# An antibody Fv against a Pseudomonas DUF3077 protein

A lone cysteine sits on the helical face of this target, a DUF3077 domain-containing protein from Pseudomonas, with aliphatic side chains, serines, aspartates and arginines around it. The binder is an antibody Fv. All structures and changes in binding described here come from a predictive model, with none measured in the lab.

Target sequence (possibly a single domain): MELRPRRETGLFSLSPGTDAEALMANASEDLLSISVIACDLADDLHGSRRSVALALSRMADGVRLMVEGMLDHIEVRSVKAKP

Starting design: VH: EVKLVESGGGLVAPGGSLKLSCAASGFDFSDHLMSWVRQTPEKRLEWVAYILLSPGATYYPDTVKGRFTISRDNAKNTLYLQMSSLKSEDTAIYYCIRHSSRSNYWGQGTTLTVSS VL: DVLMTQTPLSLPVSLGDQASISCRSSQTLIVAEGYIPFEWYLQKPGQSPKLLIYRASNRASGVPDRFSGSGSGTDFTLKISRVEAEDLGVYYCFQFLHMPMTFGGGTKLEIK

Folding the sequences together gives this model.
């Protein structure tokens, strides 16, 4: 498993030395917020626009589950550390 | 008409377990985020579990993580909260919530008392 | 965790008075212009909380126009232009941008 904390350009950059576990925990929380906000927005929408908002919420859920799975995997590897 | 009816509350000893249910009707249950919020005797409101649209997508604050499990049965329009390792600070009225920006609806609540 | 601080904790009024309730968030709640994941709830005596204001300034279905919400960023205000008996109860603010989602401690609106 390999992590790349920085992208070259764009609106966001990562602080040097940021821990990968902390980055994934923050991403998980942001994905949760995205999911909740997308569902909240769907209540203002009808038809296909509402369907798109609900789809965005489900996509954020899916990505968040992947991130949580990676966090659980990291914790399992940490627990198996040898003396 | 949106209706949420909680049940399953009661008196439980510390360390015990209890499962709450919430029967939902009047809306498309599977299209809504559902949650449990509790109100302590001091009238403080705390969300305790949140279940999203995708299967398995749940969230818990640290105060209940590992002890509480939220689940839903979309075929039965029912939301659940399985609680274990109960503590006196879990004493509260538990509300079933449909989160919706224009008509966020709360059930009437069911009371859990954790006491020796 | 985002702390939601409500003031005052208790607000005694006479019927017909204006009322103003404040909520301060320890972190900003702005996502985009016109979208603020911030809500006001009213819990009347013996009832469960009901949504009053969503997205900081929009009245929920069935809420009278004497209620108005305002604010952005960290400072939010709920105003009632003329208090009626049905408005009495405990008001809570709520944010769902920062996890865990958090409520304010409540403001009790009561007859003087």
């Amino acid at each position: 498993m390999e992590l790349r904390p920085r992208r070259e350009t764009g609106l966001f950059s990562l602080s040097p030395g940021t821990d990968a576990e902390a980055l994934m925990a923050n991403a998980s929380e942001d994905l949760l917020s995205i999911s909740v906000i997308a569902c909240d927005l769907a209540d203002d929408l009808h038809g296909s626009r509402r369907s798109v908002a609900l789809a965005l919420s489900r996509m954020a859920d899916g990505v968040r589950l992947m991130v949580e799975g990676m966090l659980d995997h990291i914790e399992v590897r940490s627990v198996k550390a040898k003396p | 008409e949106v209706k949420l009816v909680e049940s399953g509350g009661g008196l439980v000893a510390p360390g015990g377990s209890l499962k709450l249910s919430c029967a939902a009707s009047g809306f498309d249950f599977s299209d809504h985020l559902m949650s449990w919020v509790r109100q302590t005797p001091e009238k403080r409101l705390e969300w305790v579990a949140y279940i999203l649209l995708s299967p398995g997508a749940t969230y818990y604050p640290d105060t209940v993580k590992g002890r509480f499990t939220i689940s839903r049965d979309n075929a039965k329009n029912t939301l659940y909260l399985q609680m274990s390792s109960l503590k006196s600070e879990d004493t509260a009225i538990y509300y079933c919530i449909r989160h919706s920006s224009r008509s966020n609806y709360w059930g009437q609540g069911t009371t859990l008392t954790v006491s020796s | 965790d985002v702390l939601m601080t409500q003031t005052p904790l208790s607000l005694p009024v006479s019927l017909g008075d204006q009322a103003s309730i404040s909520c301060r968030s320890s972190q900003t709640l702005i996502v985009a212009e016109g979208y603020i994941p911030f809500e006001w709830y009213l819990q009347k005596p013996g009832q469960s909380p009901k949504l009053l204001i969503y997205r900081a300034s929009n009245r929920a279905s069935g809420v009278p126009d004497r209620f108005s919400g305002s604010g952005s960023g960290t400072d939010f205000t709920l105003k009632i232009s003329r208090v009626e008996a049905e408005d009495l109860g405990v008001y809570y603010c709520f944010q769902f941008l920062h996890m865990p989602m958090t409520f304010g401690g409540g403001t009790k609106l009561e007859i003087k």

H: and L: mark the heavy and light chains, each numbered sequentially, and unprefixed residues belong to the target. Each mutant is built on and compared with the reference, meaning the best design so far.

## 1. H:R102D + L:F96L

This mutant is a poorer predicted binder than the starting design. In the reference, H:Arg102 of CDR-H3 makes a salt bridge with Asp44, and L:Phe96 of CDR-L3 lies against Val36 and Asp40. The model cannot place the mutant with confidence. An aspartate would probably repel Asp44 and a leucine would cover less surface, but the two effects cannot be separated.

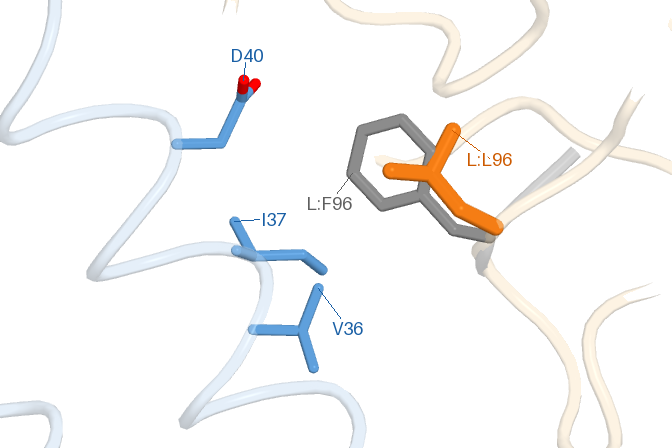
L:F96L near Val36, Ile37 and Asp40, with the old side chain in gray, the new one in orange and target residues in blue. Only one of the repeated predictions is pictured each time, with dashes for its possible hydrogen bonds; the description keeps to bonds found in a majority of the models.

## 2. H:S54I + L:M99F

Predicted affinity is higher, and this mutant becomes the reference. H:Ser54 in CDR-H2 hydrogen-bonds to Asp61 and the Arg58 backbone, whereas isoleucine trades these bonds for nonpolar contact with Asp61 and Leu65. In CDR-L3, L:Phe99 covers Leu32, Ser33 and Val36 as the methionine did, and elsewhere L:Val31 comes to rest on Ile37. Better burial of greasy surface is a plausible cause, though either replacement could be responsible.

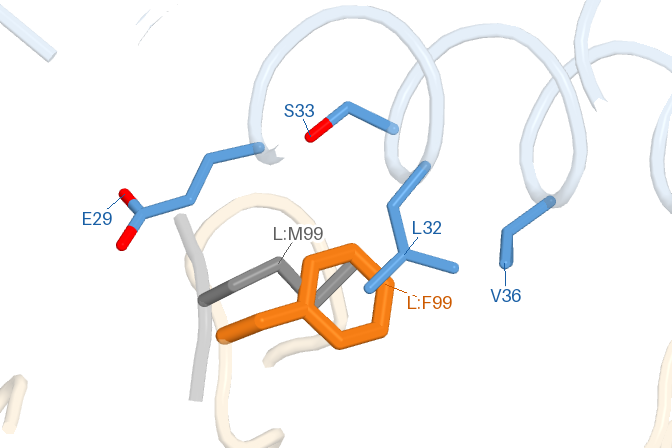
L:M99F beside Glu29, Leu32, Ser33 and Val36.

## 3. H:G56E

Predicted affinity is essentially unchanged, so the reference stays. H:Gly56 in CDR-H2 only grazes Leu65. Glutamate makes fuller contact with it but finds no partner for its charge, which may be why nothing is gained.

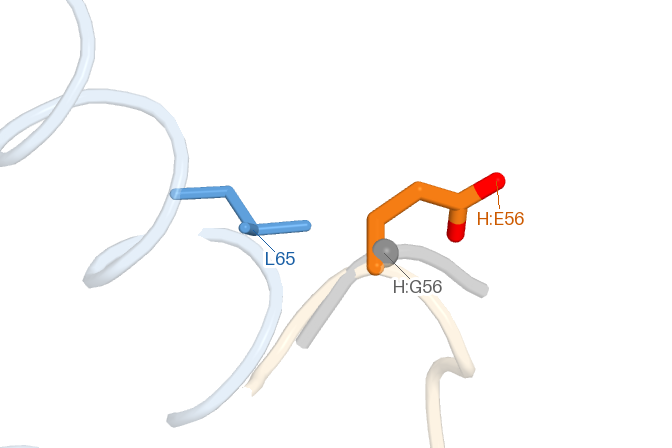
H:G56E next to Leu65.

## 4. H:L53R + L:F96Y

By the model, this mutant is far less likely to bind. H:Leu53 in CDR-H2 nestles against Cys39 and Arg58, with its backbone hydrogen-bonded to Asp61. No reliable pose emerges for the mutant. Arginine would bring positive charge close to Arg58, and tyrosine would add a hydroxyl to the ring facing Val36 and Asp40. Either might be disruptive.

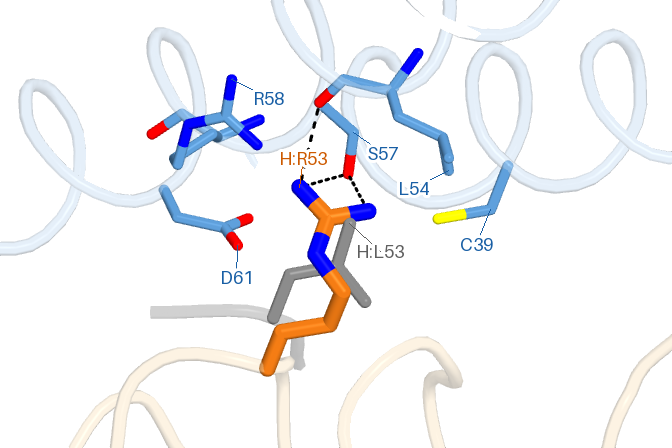
H:L53R among Cys39, Leu54, Ser57, Arg58 and Asp61.

## 5. H:L52I + L:L97G

The pair is predicted to bind much more weakly. H:Leu52 in CDR-H2 contacts Leu32 and Asp61, while L:Leu97 in CDR-L3 holds Ser33 through a backbone hydrogen bond. The mutant's position on the target is uncertain, so we can only speculate that isoleucine's branching fits badly or that glycine loosens the light-chain loop.

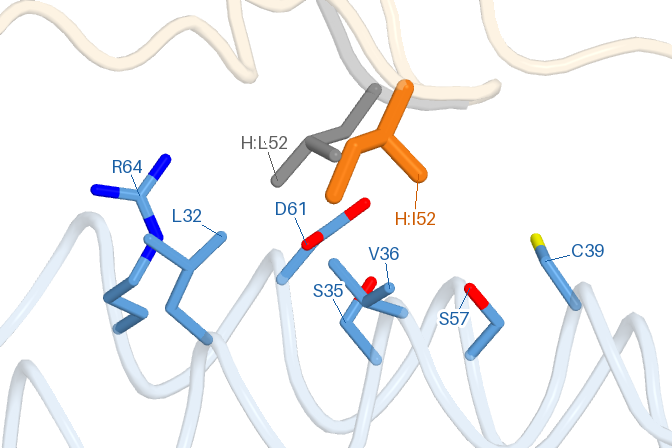
H:L52I with Leu32, Ser35, Val36, Cys39, Ser57, Asp61 and Arg64.

## 6. H:L53V

Predicted affinity is lower. Valine still touches Arg58, but gives up the leucine's contact with Cys39 and its backbone bond to Asp61. The H:Ser30 backbone bond to Arg58 and the L:Val31 contact with Ile37 also go, although H:Tyr59 now meets Arg64. The shorter side chain appears unable to reach the cysteine and seat the loop.

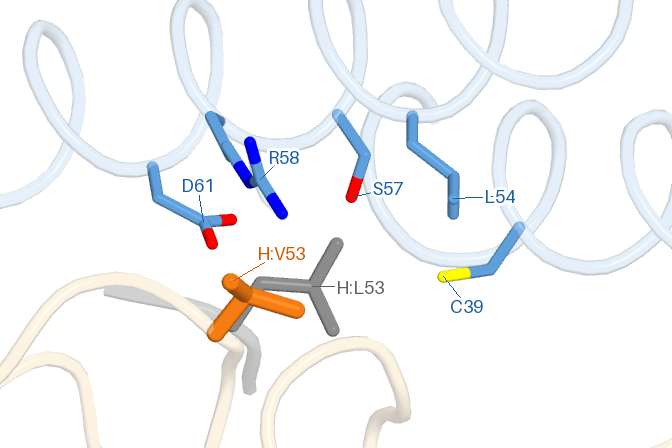
H:L53V facing Cys39, Leu54, Ser57, Arg58 and Asp61.

## 7. L:Y35H

Histidine here makes a poorer predicted binder. L:Tyr35 in CDR-L1 lies across Ile37 and Asp40 and hydrogen-bonds to the aspartate. The smaller ring touches Leu41 instead, and the H:Ser30 bond to Arg58 disappears. Tyrosine probably suits this spot because it serves a nonpolar and an acidic neighbor at once.

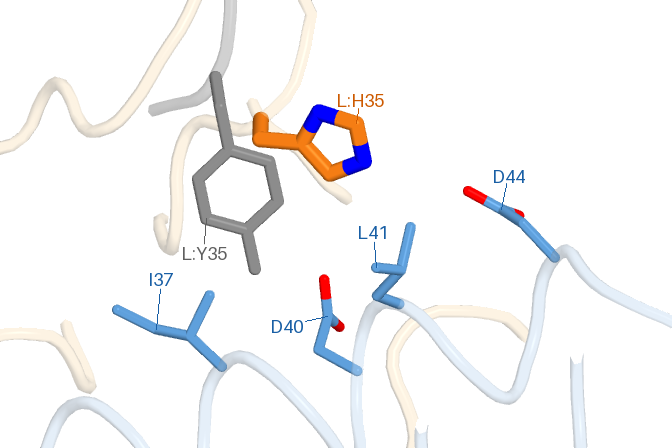
L:Y35H near Ile37, Asp40, Leu41 and Asp44.

## 8. L:Y35M + L:F96R

The model makes this mutant less likely to bind. Methionine keeps no persistent contact where the tyrosine engaged Ile37 and Asp40. L:Arg96 exchanges the phenylalanine's packing on Val36 and Asp40 for a salt bridge to Asp40, but L:Arg55 loses its own bridge to that residue, so the charge pairing may simply have moved. L:Phe99 also leaves Ser33. New contacts from H:Leu33 to Cys39 and H:Tyr50 to Val36 evidently do not compensate.

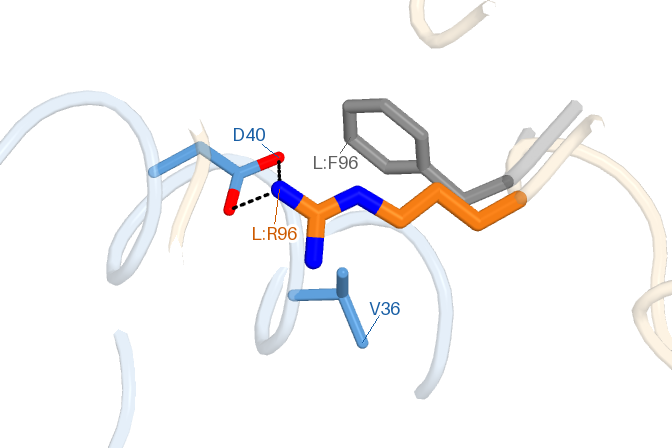
L:F96R beside Val36 and Asp40.

## 9. H:L33Q

This mutant is predicted to bind more tightly and becomes the reference. H:Leu33 in CDR-H1 offers only a contact with Val36. Glutamine keeps that, reaches Cys39, and hydrogen-bonds to Ser57 and to both the side chain and backbone of Ser35. With a single replacement the credit is clear, and the likely reason is that the amide satisfies polar groups that leucine cannot.

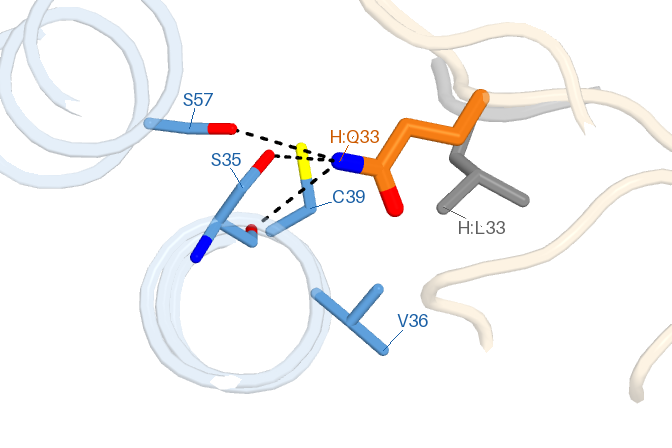
H:L33Q with Ser35, Val36, Cys39 and Ser57.

## 10. H:L52F + H:A57N

The result is a better predicted binder, and both CDR-H2 replacements are carried forward. H:Phe52 retains the leucine's contacts with Leu32 and Asp61 and extends over Ser35 and Val36. H:Asn57 rests on Asp61 and Leu65 as alanine did, while adding hydrogen bonds to Asp61 and Arg64. H:Ile54 leaves Leu65 but gains a backbone bond to Asp61, and H:Ser103 bonds to Asp43. Both the broader ring and the amide look useful, though their shares are unknown.

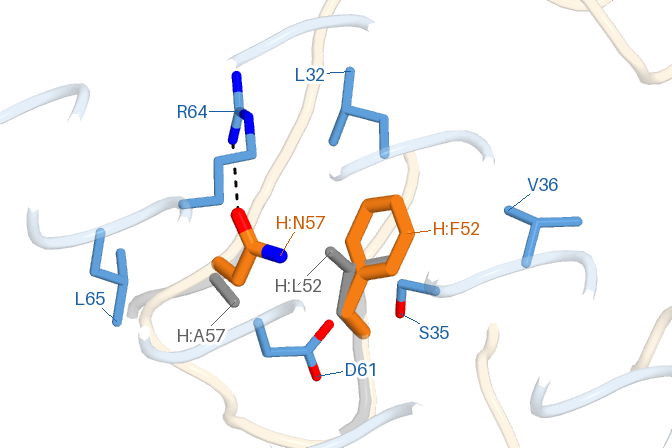
H:L52F + H:A57N against Leu32, Ser35, Val36, Asp61, Arg64 and Leu65.

## 11. H:I54Y

Predicted affinity is much lower. Tyrosine preserves the isoleucine's packing and backbone bond at Asp61, but lies toward Gly62 and Leu65 instead of Arg58. H:Ser103 loses Asp43, while L:Arg55 gains a bond to the Asp40 backbone. The ring may be too bulky to sit beside Arg58, but these contacts hardly explain so large a drop.

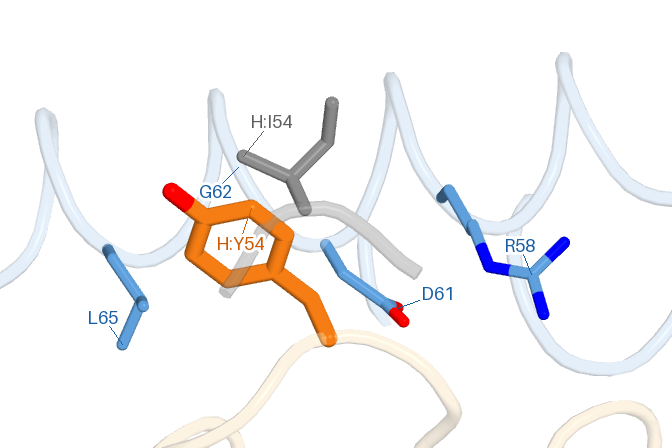
H:I54Y near Arg58, Asp61, Gly62 and Leu65.

## 12. H:L53V

On the present reference, valine makes a far poorer predicted binder. It holds none of the leucine's contacts with Cys39, Arg58 or Asp61. CDR-H1 suffers too: H:Ser30 lets go of Arg58, and H:Asp31 loses Leu54 and its salt bridge with Arg50. H:Ser101 gains a backbone bond to Asp43. Together with mutant 6, this suggests that the leucine helps position the neighboring loop.

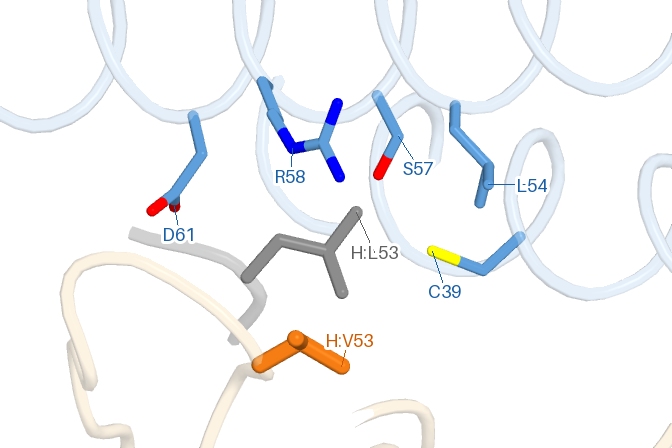
H:L53V with Cys39, Leu54, Ser57, Arg58 and Asp61.

## 13. H:S100A

The mutant is about as likely to bind, by the model, and is not adopted. Alanine in CDR-H3 still touches Asp43 but lacks the serine's hydrogen bond to it. The backbones of H:Arg102 and H:Ser103 now bond to that aspartate, perhaps making up for the hydroxyl.

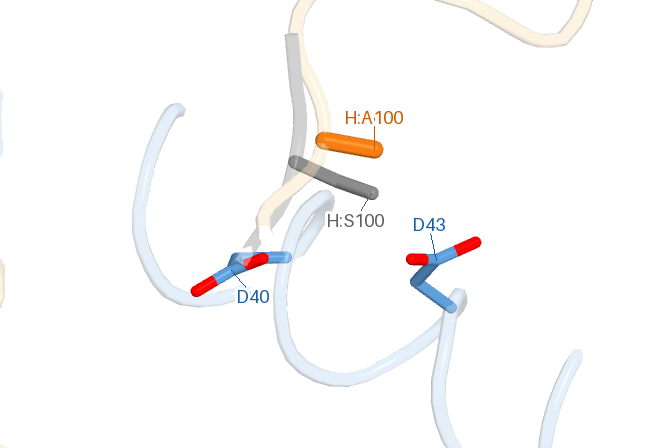
H:S100A next to Asp40 and Asp43.

## 14. H:F52Y + L:V31A

This combination is predicted to bind far more weakly. H:Phe52 sits against Leu32, Ser35, Val36 and Asp61, and L:Val31 in CDR-L1 touches Ile37. The mutant yields no trustworthy arrangement to inspect. A hydroxyl could crowd the phenylalanine's site and alanine could fall short of Ile37, but neither is tested alone.

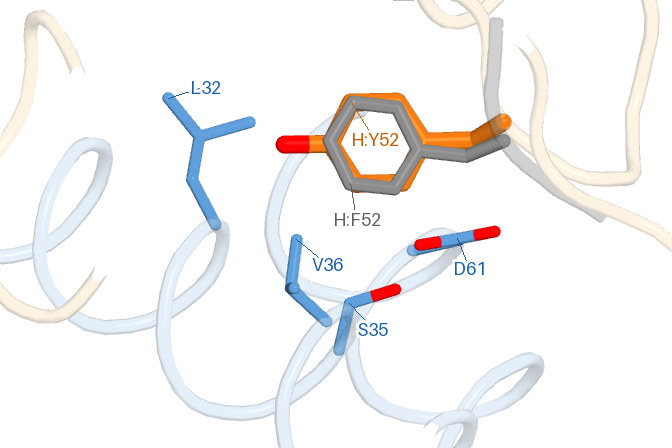
H:F52Y among Leu32, Ser35, Val36 and Asp61.

## 15. L:G34D + L:P37A

Predicted affinity hardly moves, and the reference is retained. Neither CDR-L1 position makes lasting contact with the target before or after replacement, which probably explains the indifference.

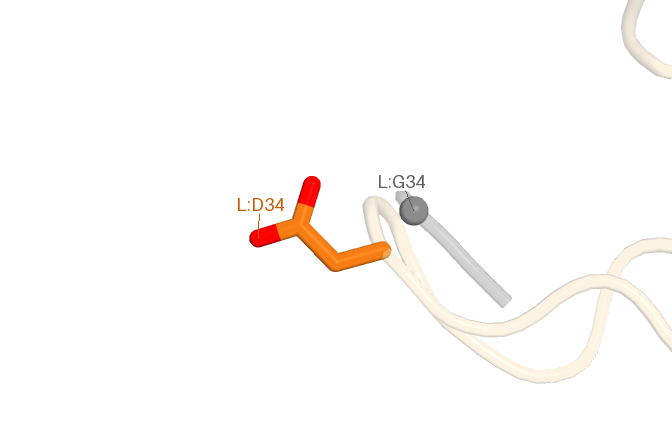
L:G34D, with no target residue near enough to draw.

## 16. H:T58V

This is an equivalent predicted binder, so the threonine stays. The CDR-H2 residue hydrogen-bonds to Arg64 through its backbone, and valine, with much the same shape, does likewise.

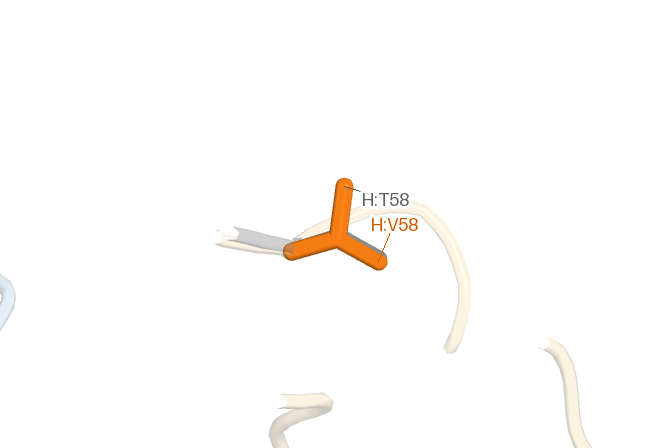
H:T58V, with no target residue close enough to show.

## What this target wants

The best design is mutant 10, which carries H:L33Q + H:L52F + H:S54I + H:A57N + L:M99F. It is a far better predicted binder than the start, with a confidently modelled interface.

Final design: VH: EVKLVESGGGLVAPGGSLKLSCAASGFDFSDHQMSWVRQTPEKRLEWVAYIFLIPGNTYYPDTVKGRFTISRDNAKNTLYLQMSSLKSEDTAIYYCIRHSSRSNYWGQGTTLTVSS VL: DVLMTQTPLSLPVSLGDQASISCRSSQTLIVAEGYIPFEWYLQKPGQSPKLLIYRASNRASGVPDRFSGSGSGTDFTLKISRVEAEDLGVYYCFQFLHFPMTFGGGTKLEIK

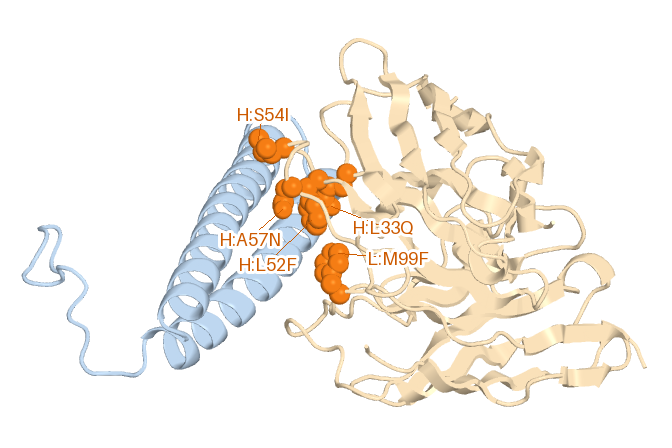
The final complex, with the target in pale blue, the binder in pale orange and side chains that differ from the start as orange spheres.

Around Cys39, the predictions favor H:Leu53 for its nonpolar reach and H:Gln33 for an amide that bonds to Ser35 and Ser57. They favor a compact hydrophobe, H:Ile54, beside Arg58 and Asp61, and H:Tyr35's absence from the heavy chain leaves the Ile37 and Asp40 patch to the light chain, where L:Tyr35 supplies both a ring and a hydroxyl. Single replacements support each of these positions.

Paired replacements suggest, less firmly, phenylalanines at H:52, L:96 and L:99 over the Leu32 and Val36 patch, and H:Asn57 bridging Asp61 and Arg64. The acidic stretch of Asp40, Asp43 and Asp44 is met by H:Arg102, L:Arg55 and the CDR-H3 serines.

The model disfavors shortening H:Leu53, putting tyrosine at H:54 and replacing L:Tyr35 with histidine. Acid at H:102 and added hydroxyls on H:Phe52 or L:Phe96 are suspect, though tested only in pairs. The replacements tried at H:56, H:58, H:100, L:34 and L:37 leave predicted affinity about where it was.